Designing a minibinder for a strand edge of a DUF3467 protein

The edge of a β-strand poses two chemical problems: its backbone needs precisely aligned hydrogen-bond partners, and the side chains beside it need a complementary surface in place of water. This site, on a DUF3467 domain-containing protein from the Terrabacteria group, combined such an edge with an adjoining loop. All structures and effects on binding were computed rather than measured, and may be mistaken.

Target sequence: MSNPEKSRQIQIEAPKDLKPIYSNFAIIHHNYNELVIDFAHVMPNMPHAQVQTRIVLTPYHAKLLLQALTHNLQNYEKRFGEIKMQGTGLPKRPPMGFDPHQVH

Starting binder sequence: SIVEEFRRELEEAKRQFREGGDPKEILREAEKLFRKYSTSDENITAVFFLGDPERYTPEERIEVYEQALELILNFLEQ

The predicted pose of the binder on its target:
Amino acid sequence: MSNPEKSRQIQIEAPKDLKPIYSNFAIIHHNYNELVIDFAHVMPNMPHAQVQTRIVLTPYHAKLLLQALTHNLQNYEKRFGEIKMQGTGLPKRPPMGFDPHQVH
Amino acid sequence: SIVEEFRRELEEAKRQFREGGDPKEILREAEKLFRKYSTSDENITAVFFLGDPERYTPEERIEVYEQALELILNFLEQ
């Protein structure tokens, strides 16, 4: 059975030793019951790349995640300017008004 | 099948990657191949976000595209 005093509230805390994973590649795939996201980091001078982490969602939860990500990116763009959807080799400079020391 | 076609094209591309030639032209072909197969199966979408395009030389970018293509192919072969 569930924890009676805490069953109505979900608290999420990151562990102190949680290490971020840098990723530059993802494969998203699904079947009727699941949507799965595999993240990888591909880099030169490595003989092969491996999936670093696999996230499994129900299709319903994946849709909620998309909505949350969309909302967060809209807020990001309000503060920092539009994200340009270009290929490699950007022809233009970053938006003006930044303190370069904040870009770290 | 699309997996057999992908395997054949990737093997041909890997020969071109190793034989050399103009790295920028080879990179253009690798990018084209990635665009073709990253969404070729309707149940799959692969996303490659290489970040800063000037971080890597053309030769290094070719290597990472090869790795990305291998990951897609390995997944499709399951």

In the starting model, binder residues 43 to 49 paired with the target strand from Asn24 to His30, while the binder's third helix covered target Phe25 and the loop around Val42 and Pro44. Each mutant carried substitutions in the binder and was compared with the baseline, the best design up to that point, which only an improvement replaced.

1. The Glu63Ile mutant was predicted to keep the baseline's affinity. In the third helix, isoleucine still rested against target Pro44 but could not make glutamate's hydrogen bond to the backbone of target Asn45, suggesting that this bond contributed little overall.

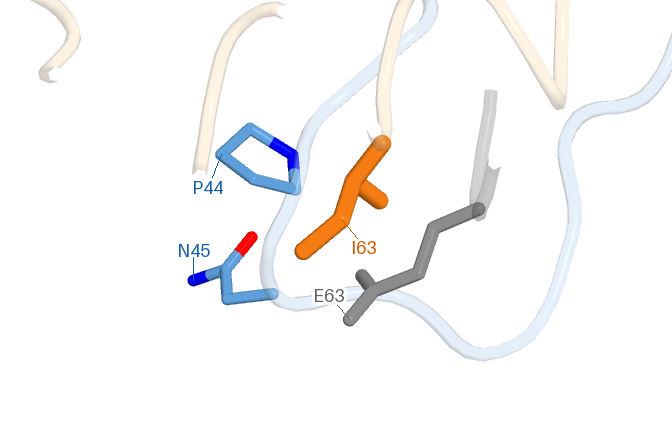
Glu63Ile beside target Pro44 and Asn45, with the old side chain gray, the new one orange and target residues blue. These views use one predicted model apiece and draw its polar contacts as dashes; some don't hold up in repeat predictions, and the text doesn't count them.

2. The Val64Phe and Ala68Ile mutant was modelled as about as effective a binder as the baseline. Both larger helix residues kept their partners, and binder Ile68 also reached target Val42. However, the binder shifted and lost contacts elsewhere with target Phe25 and Pro44, perhaps cancelling any gain.

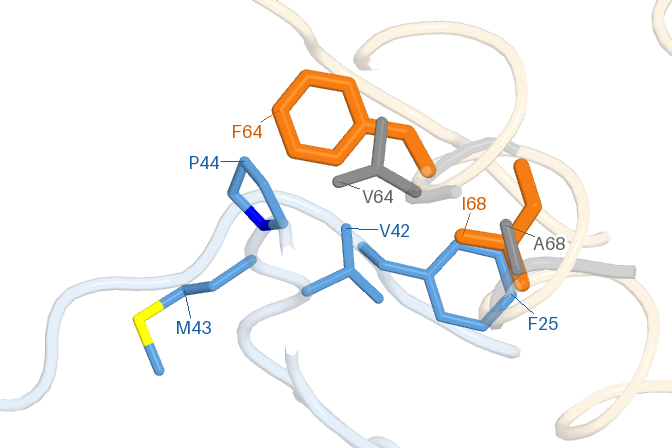
Val64Phe and Ala68Ile with target Phe25, Val42, Met43 and Pro44.

3. For Glu42Ala with Phe48Tyr, the prediction was no appreciable difference. Binder loop position 42 only grazed target His30 in either form. On the strand, tyrosine lost contact with target Asn24 but preserved the ring's packing against Phe25 and Val42.

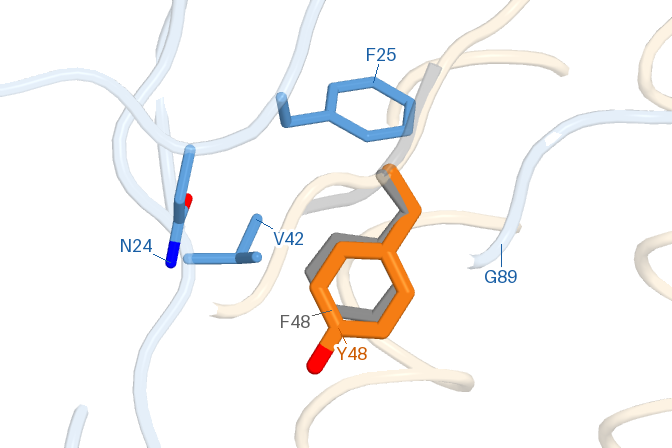
Phe48Tyr with target Asn24, Phe25, Val42 and Gly89.

4. In silico, the affinity of Glu31Ser was on par with the baseline, although the binder's position shifted. The second-helix glutamate had merely brushed target Thr88, and serine made no lasting contact, so there was probably little to lose.

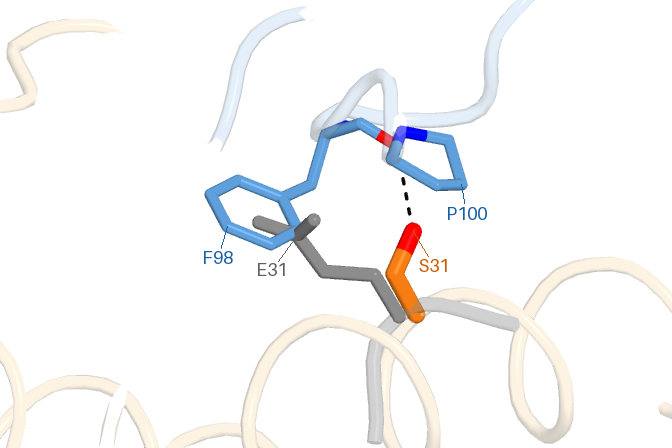
Glu31Ser near target Phe98 and Pro100, with the old binder laid onto the new pose.

5. The Phe49Ile mutant was expected to retain the baseline's affinity. This strand position gave up packing against target Ser23, Phe25 and Ala26, but kept its backbone pairing with Asn24 and added a hydrogen bond to it. The ring therefore appeared dispensable.

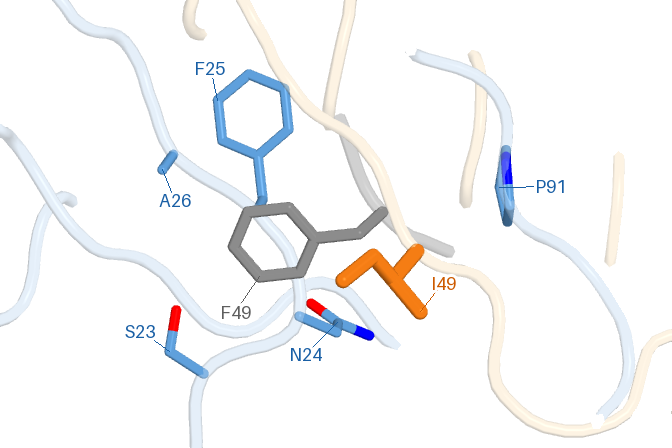
Phe49Ile with target Ser23, Asn24, Phe25 and Ala26.

6. As a variant of the baseline, Ala68Ser was predicted to bind about equally well. Serine lay against target Phe25 as alanine had, its small size presumably letting this helix position accommodate a hydroxyl.

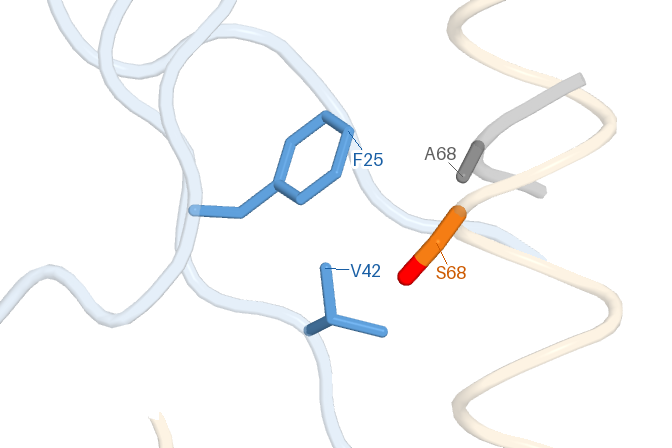
Ala68Ser with target Phe25 and Val42.

7. For Asn43Asp with Phe48Leu, the prediction was better binding, and both entered the baseline. The loop aspartate kept only the backbone pairing with target His30, while leucine kept target Phe25 but relinquished Asn24 and Val42. These losses did not explain the gain, and neither substitution could be credited alone.

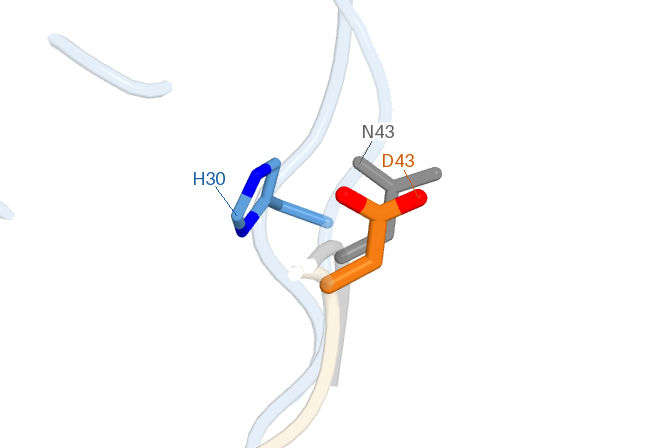
Asn43Asp beside target His30.

8. The computed affinity of Ile44Met improved over the baseline, and the substitution was carried forward. Isoleucine had touched target His29; the longer, flexible methionine also reached Ile27, plausibly burying more nonpolar surface along the strand. Binder Asp43 also gained packing and a further hydrogen bond with target His30.

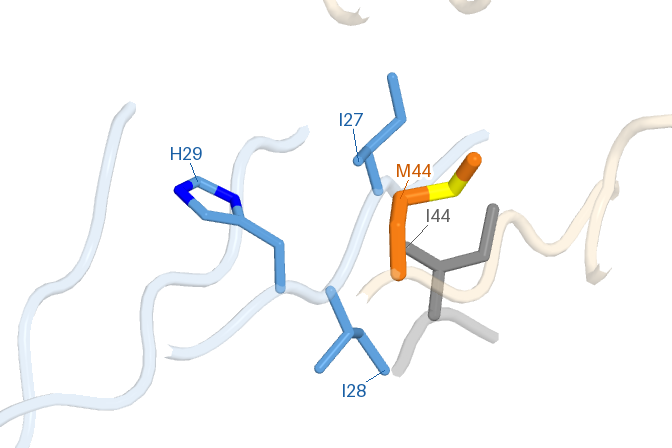
Ile44Met with target Ile27, Ile28 and His29.

9. The Asp43Val mutant was predicted to match the baseline's affinity. Valine preserved backbone pairing and packing with target His30 without aspartate's additional hydrogen bond, which thus seemed inessential. Elsewhere, binder Ile72 lost contact with target Phe25.

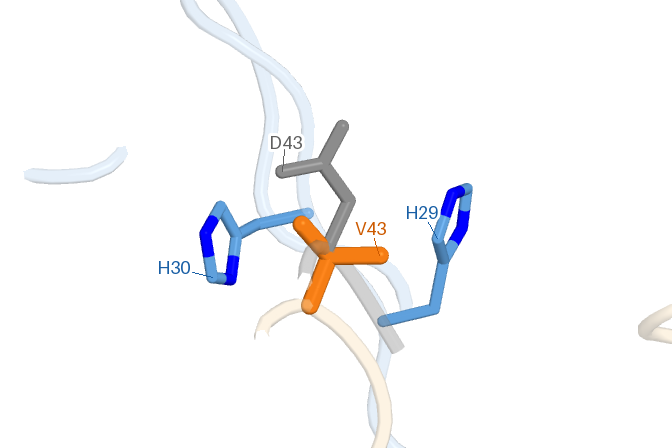
Asp43Val with target His29 and His30.

10. The Asp52Ile and Ile72Val mutant was modelled as a similarly effective binder. Loop position 52 had no persistent target partner before or after, and the shorter valine in the third helix still reached target Phe25.

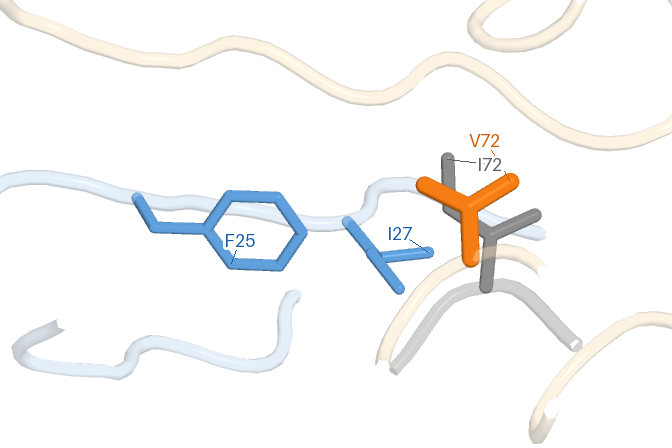
Ile72Val with target Phe25 and Ile27.

11. For Val64Gln, the computed verdict was essentially no change. Glutamine stayed against target Val42 and Pro44, possibly through its methylene groups, though it lost Met43. Binder Ile72 also parted from target Phe25.

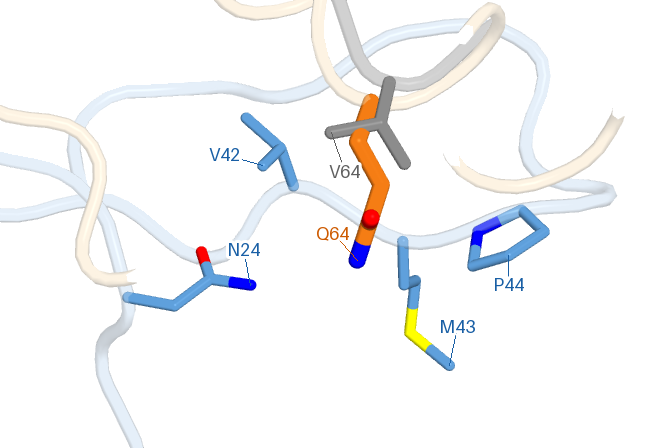
Val64Gln with target Asn24, Val42, Met43 and Pro44.

12. In silico, Phe49Asp with Phe75His improved affinity greatly, and this mutant became the baseline. Aspartate shed the ring's packing on target Asn24, Phe25 and Ala26, while its backbone stayed paired with Asn24 and gained another hydrogen bond to it. In the third helix, histidine retained target Ile27 and His29, and binder Leu71 newly met target Gln50. Better hydrogen bonding at the strand's end may have helped, but Phe49Ile had gained a similar bond without benefit, and neither substitution was tested alone.

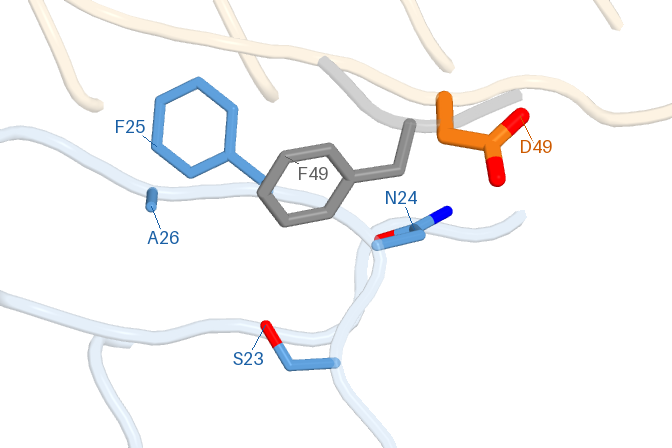
Phe49Asp with target Ser23, Asn24, Phe25 and Ala26.

13. The Ser40Ala mutant was expected to keep the baseline's affinity. Neither residue engaged the target consistently from this binder loop, so removing the hydroxyl apparently cost little.

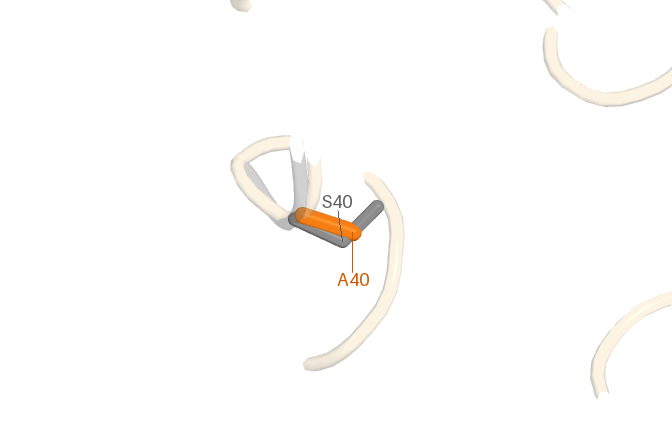
Ser40Ala, with no target residue near enough to be drawn.

14. As a variant of the baseline, Gln67Trp was computed to bind about as well. The helix glutamine's hydrogen bond to the backbone of target Met43 disappeared, while the indole kept Val42 and Ala49 and added Pro47 and His48 on the target. Binder Val47 also gained packing against target Ala26. Broader contact may have offset the lost bond.

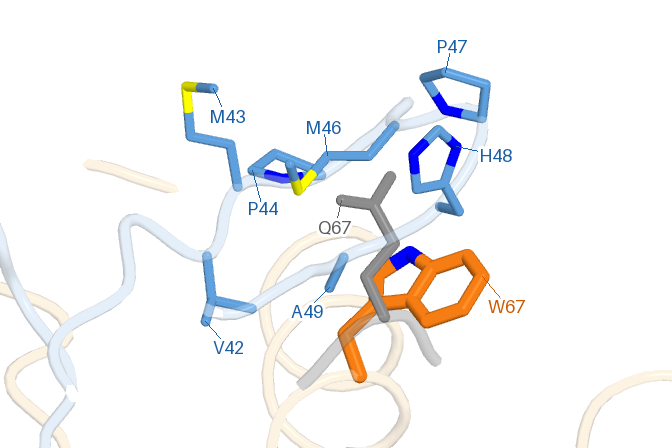
Gln67Trp with target Val42, Met43, Pro47, His48 and Ala49.

15. For His75Leu, the prediction was no real difference. Leucine covered target Ile27 and His29 as histidine had, implying that this contact required neither a ring nor a polar group.

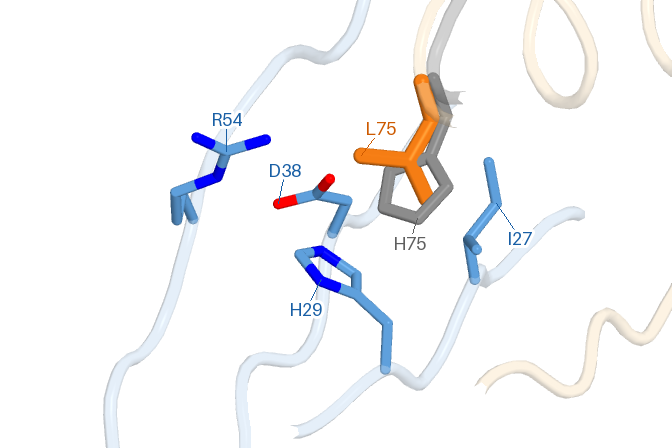
His75Leu with target Ile27, His29, Asp38 and Arg54.

16. With Phe34Leu and Asp43Pro, modelled affinity declined sharply from the baseline. Leucine in the second helix no longer held target Phe25. Proline kept backbone pairing and packing with target His30 and touched His29, but lacked aspartate's additional hydrogen bond; binder Asp49 also lost a bond to target Asn24. Either reduced cover of target Phe25 or a stiffened binder loop could have been responsible.

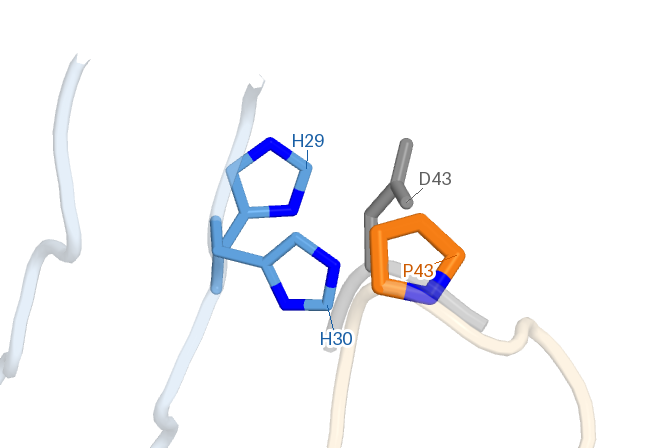
Asp43Pro with target His29 and His30, the old binder laid onto the new pose.

17. The Val47Lys and Leu48Lys mutant was predicted to lose much of the baseline's affinity. Valine had paired with the backbone of target Ala26, and leucine had lain against Phe25. No reliable arrangement of the complex emerged, so the new contacts were unknown, but adjacent positive charges plausibly suited this nonpolar stretch poorly.

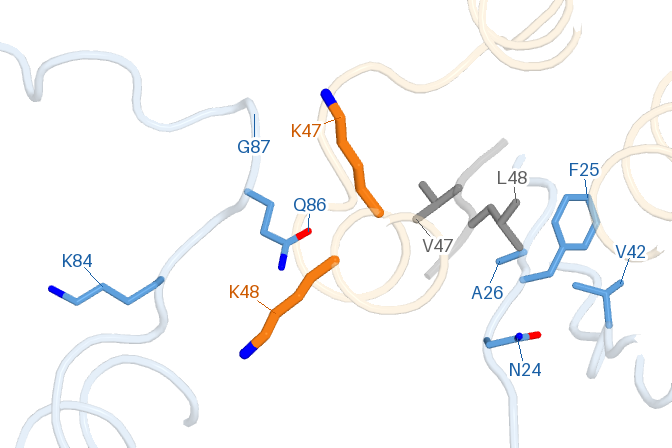
Val47Lys and Leu48Lys laid onto the earlier design's pose, near target Asn24, Phe25, Ala26 and Val42.

18. The Ile2Leu and Leu50Val mutant was predicted to bind about as effectively as the baseline. These conservative changes, in the first helix and a loop, involved no stable target contact before or after. Binder Leu71 lost target Gln50 at no evident cost.

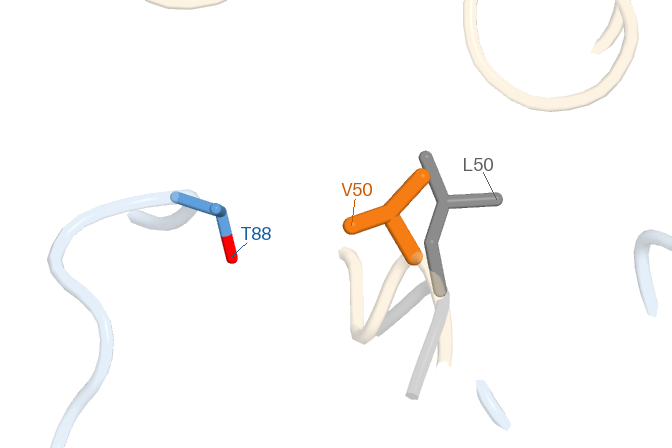
Leu50Val near target Thr88.

19. For Asp43Glu with Leu48Thr, the prediction was far worse binding. Glutamate kept backbone pairing and packing with target His30 but lost the additional hydrogen bond. Threonine still touched target Phe25 and bonded to the backbone of Asn24, while binder Asp49 lost a bond to that residue. Since Asp43Val had been tolerated, the smaller, polar threonine was a reasonable suspect, although its effect was not isolated.

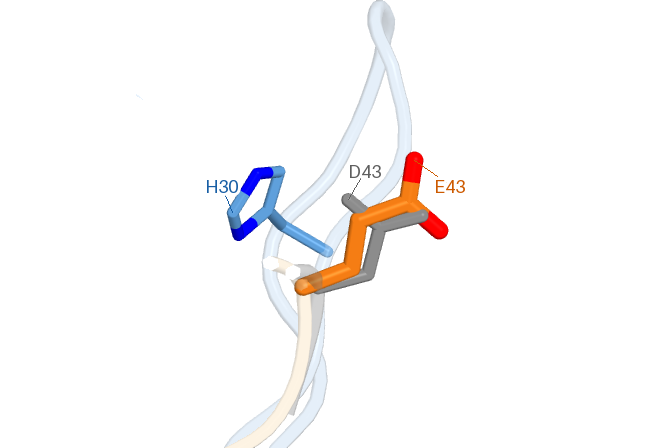
Asp43Glu beside target His30, with the old binder laid onto the new pose.

The best design was mutant 12, which carried Asn43Asp, Ile44Met, Phe48Leu, Phe49Asp and Phe75His. Its interface was modelled with confidence, and its predicted binding was far better than that of the starting design.

Final binder sequence: SIVEEFRRELEEAKRQFREGGDPKEILREAEKLFRKYSTSDEDMTAVLDLGDPERYTPEERIEVYEQALELILNHLEQ

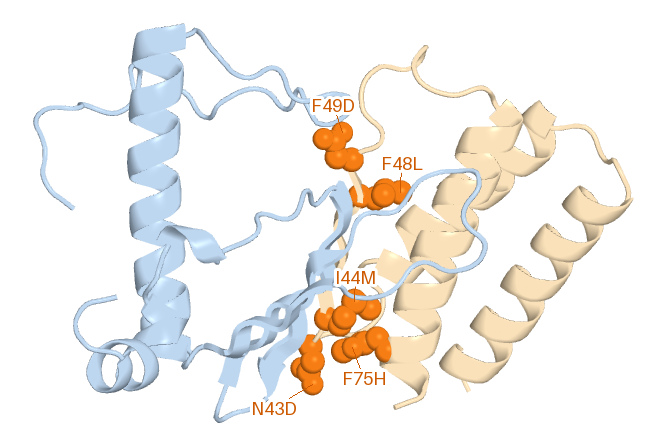
The final complex, with the target pale blue, the binder pale orange and side chains that differ from the start as orange spheres.

Overall, the predictions favored a binder whose backbone at positions 43, 45, 47 and 49 paired with target His30, Ile28, Ala26 and Asn24, and which surrounded target Phe25 with nonpolar residues, here binder Phe34, Ala46, Leu48, Ala68, Leu71 and Ile72. A long, flexible methionine at binder position 44, reaching target Ile27, gave the only gain traceable to a single substitution. Binder Asp43 with Leu48, and Asp49 with His75, were favored as pairs. The third helix was permissive, accepting polar or nonpolar side chains at positions 63, 64 and 67 against the target loop, and extra bulk there brought no predicted benefit. The predictions argued against lysines at binder positions 47 and 48, leucine at 34 with proline at 43, and glutamate at 43 with threonine at 48, each a combination that altered both the pairing segment and a nonpolar neighbor of target Phe25.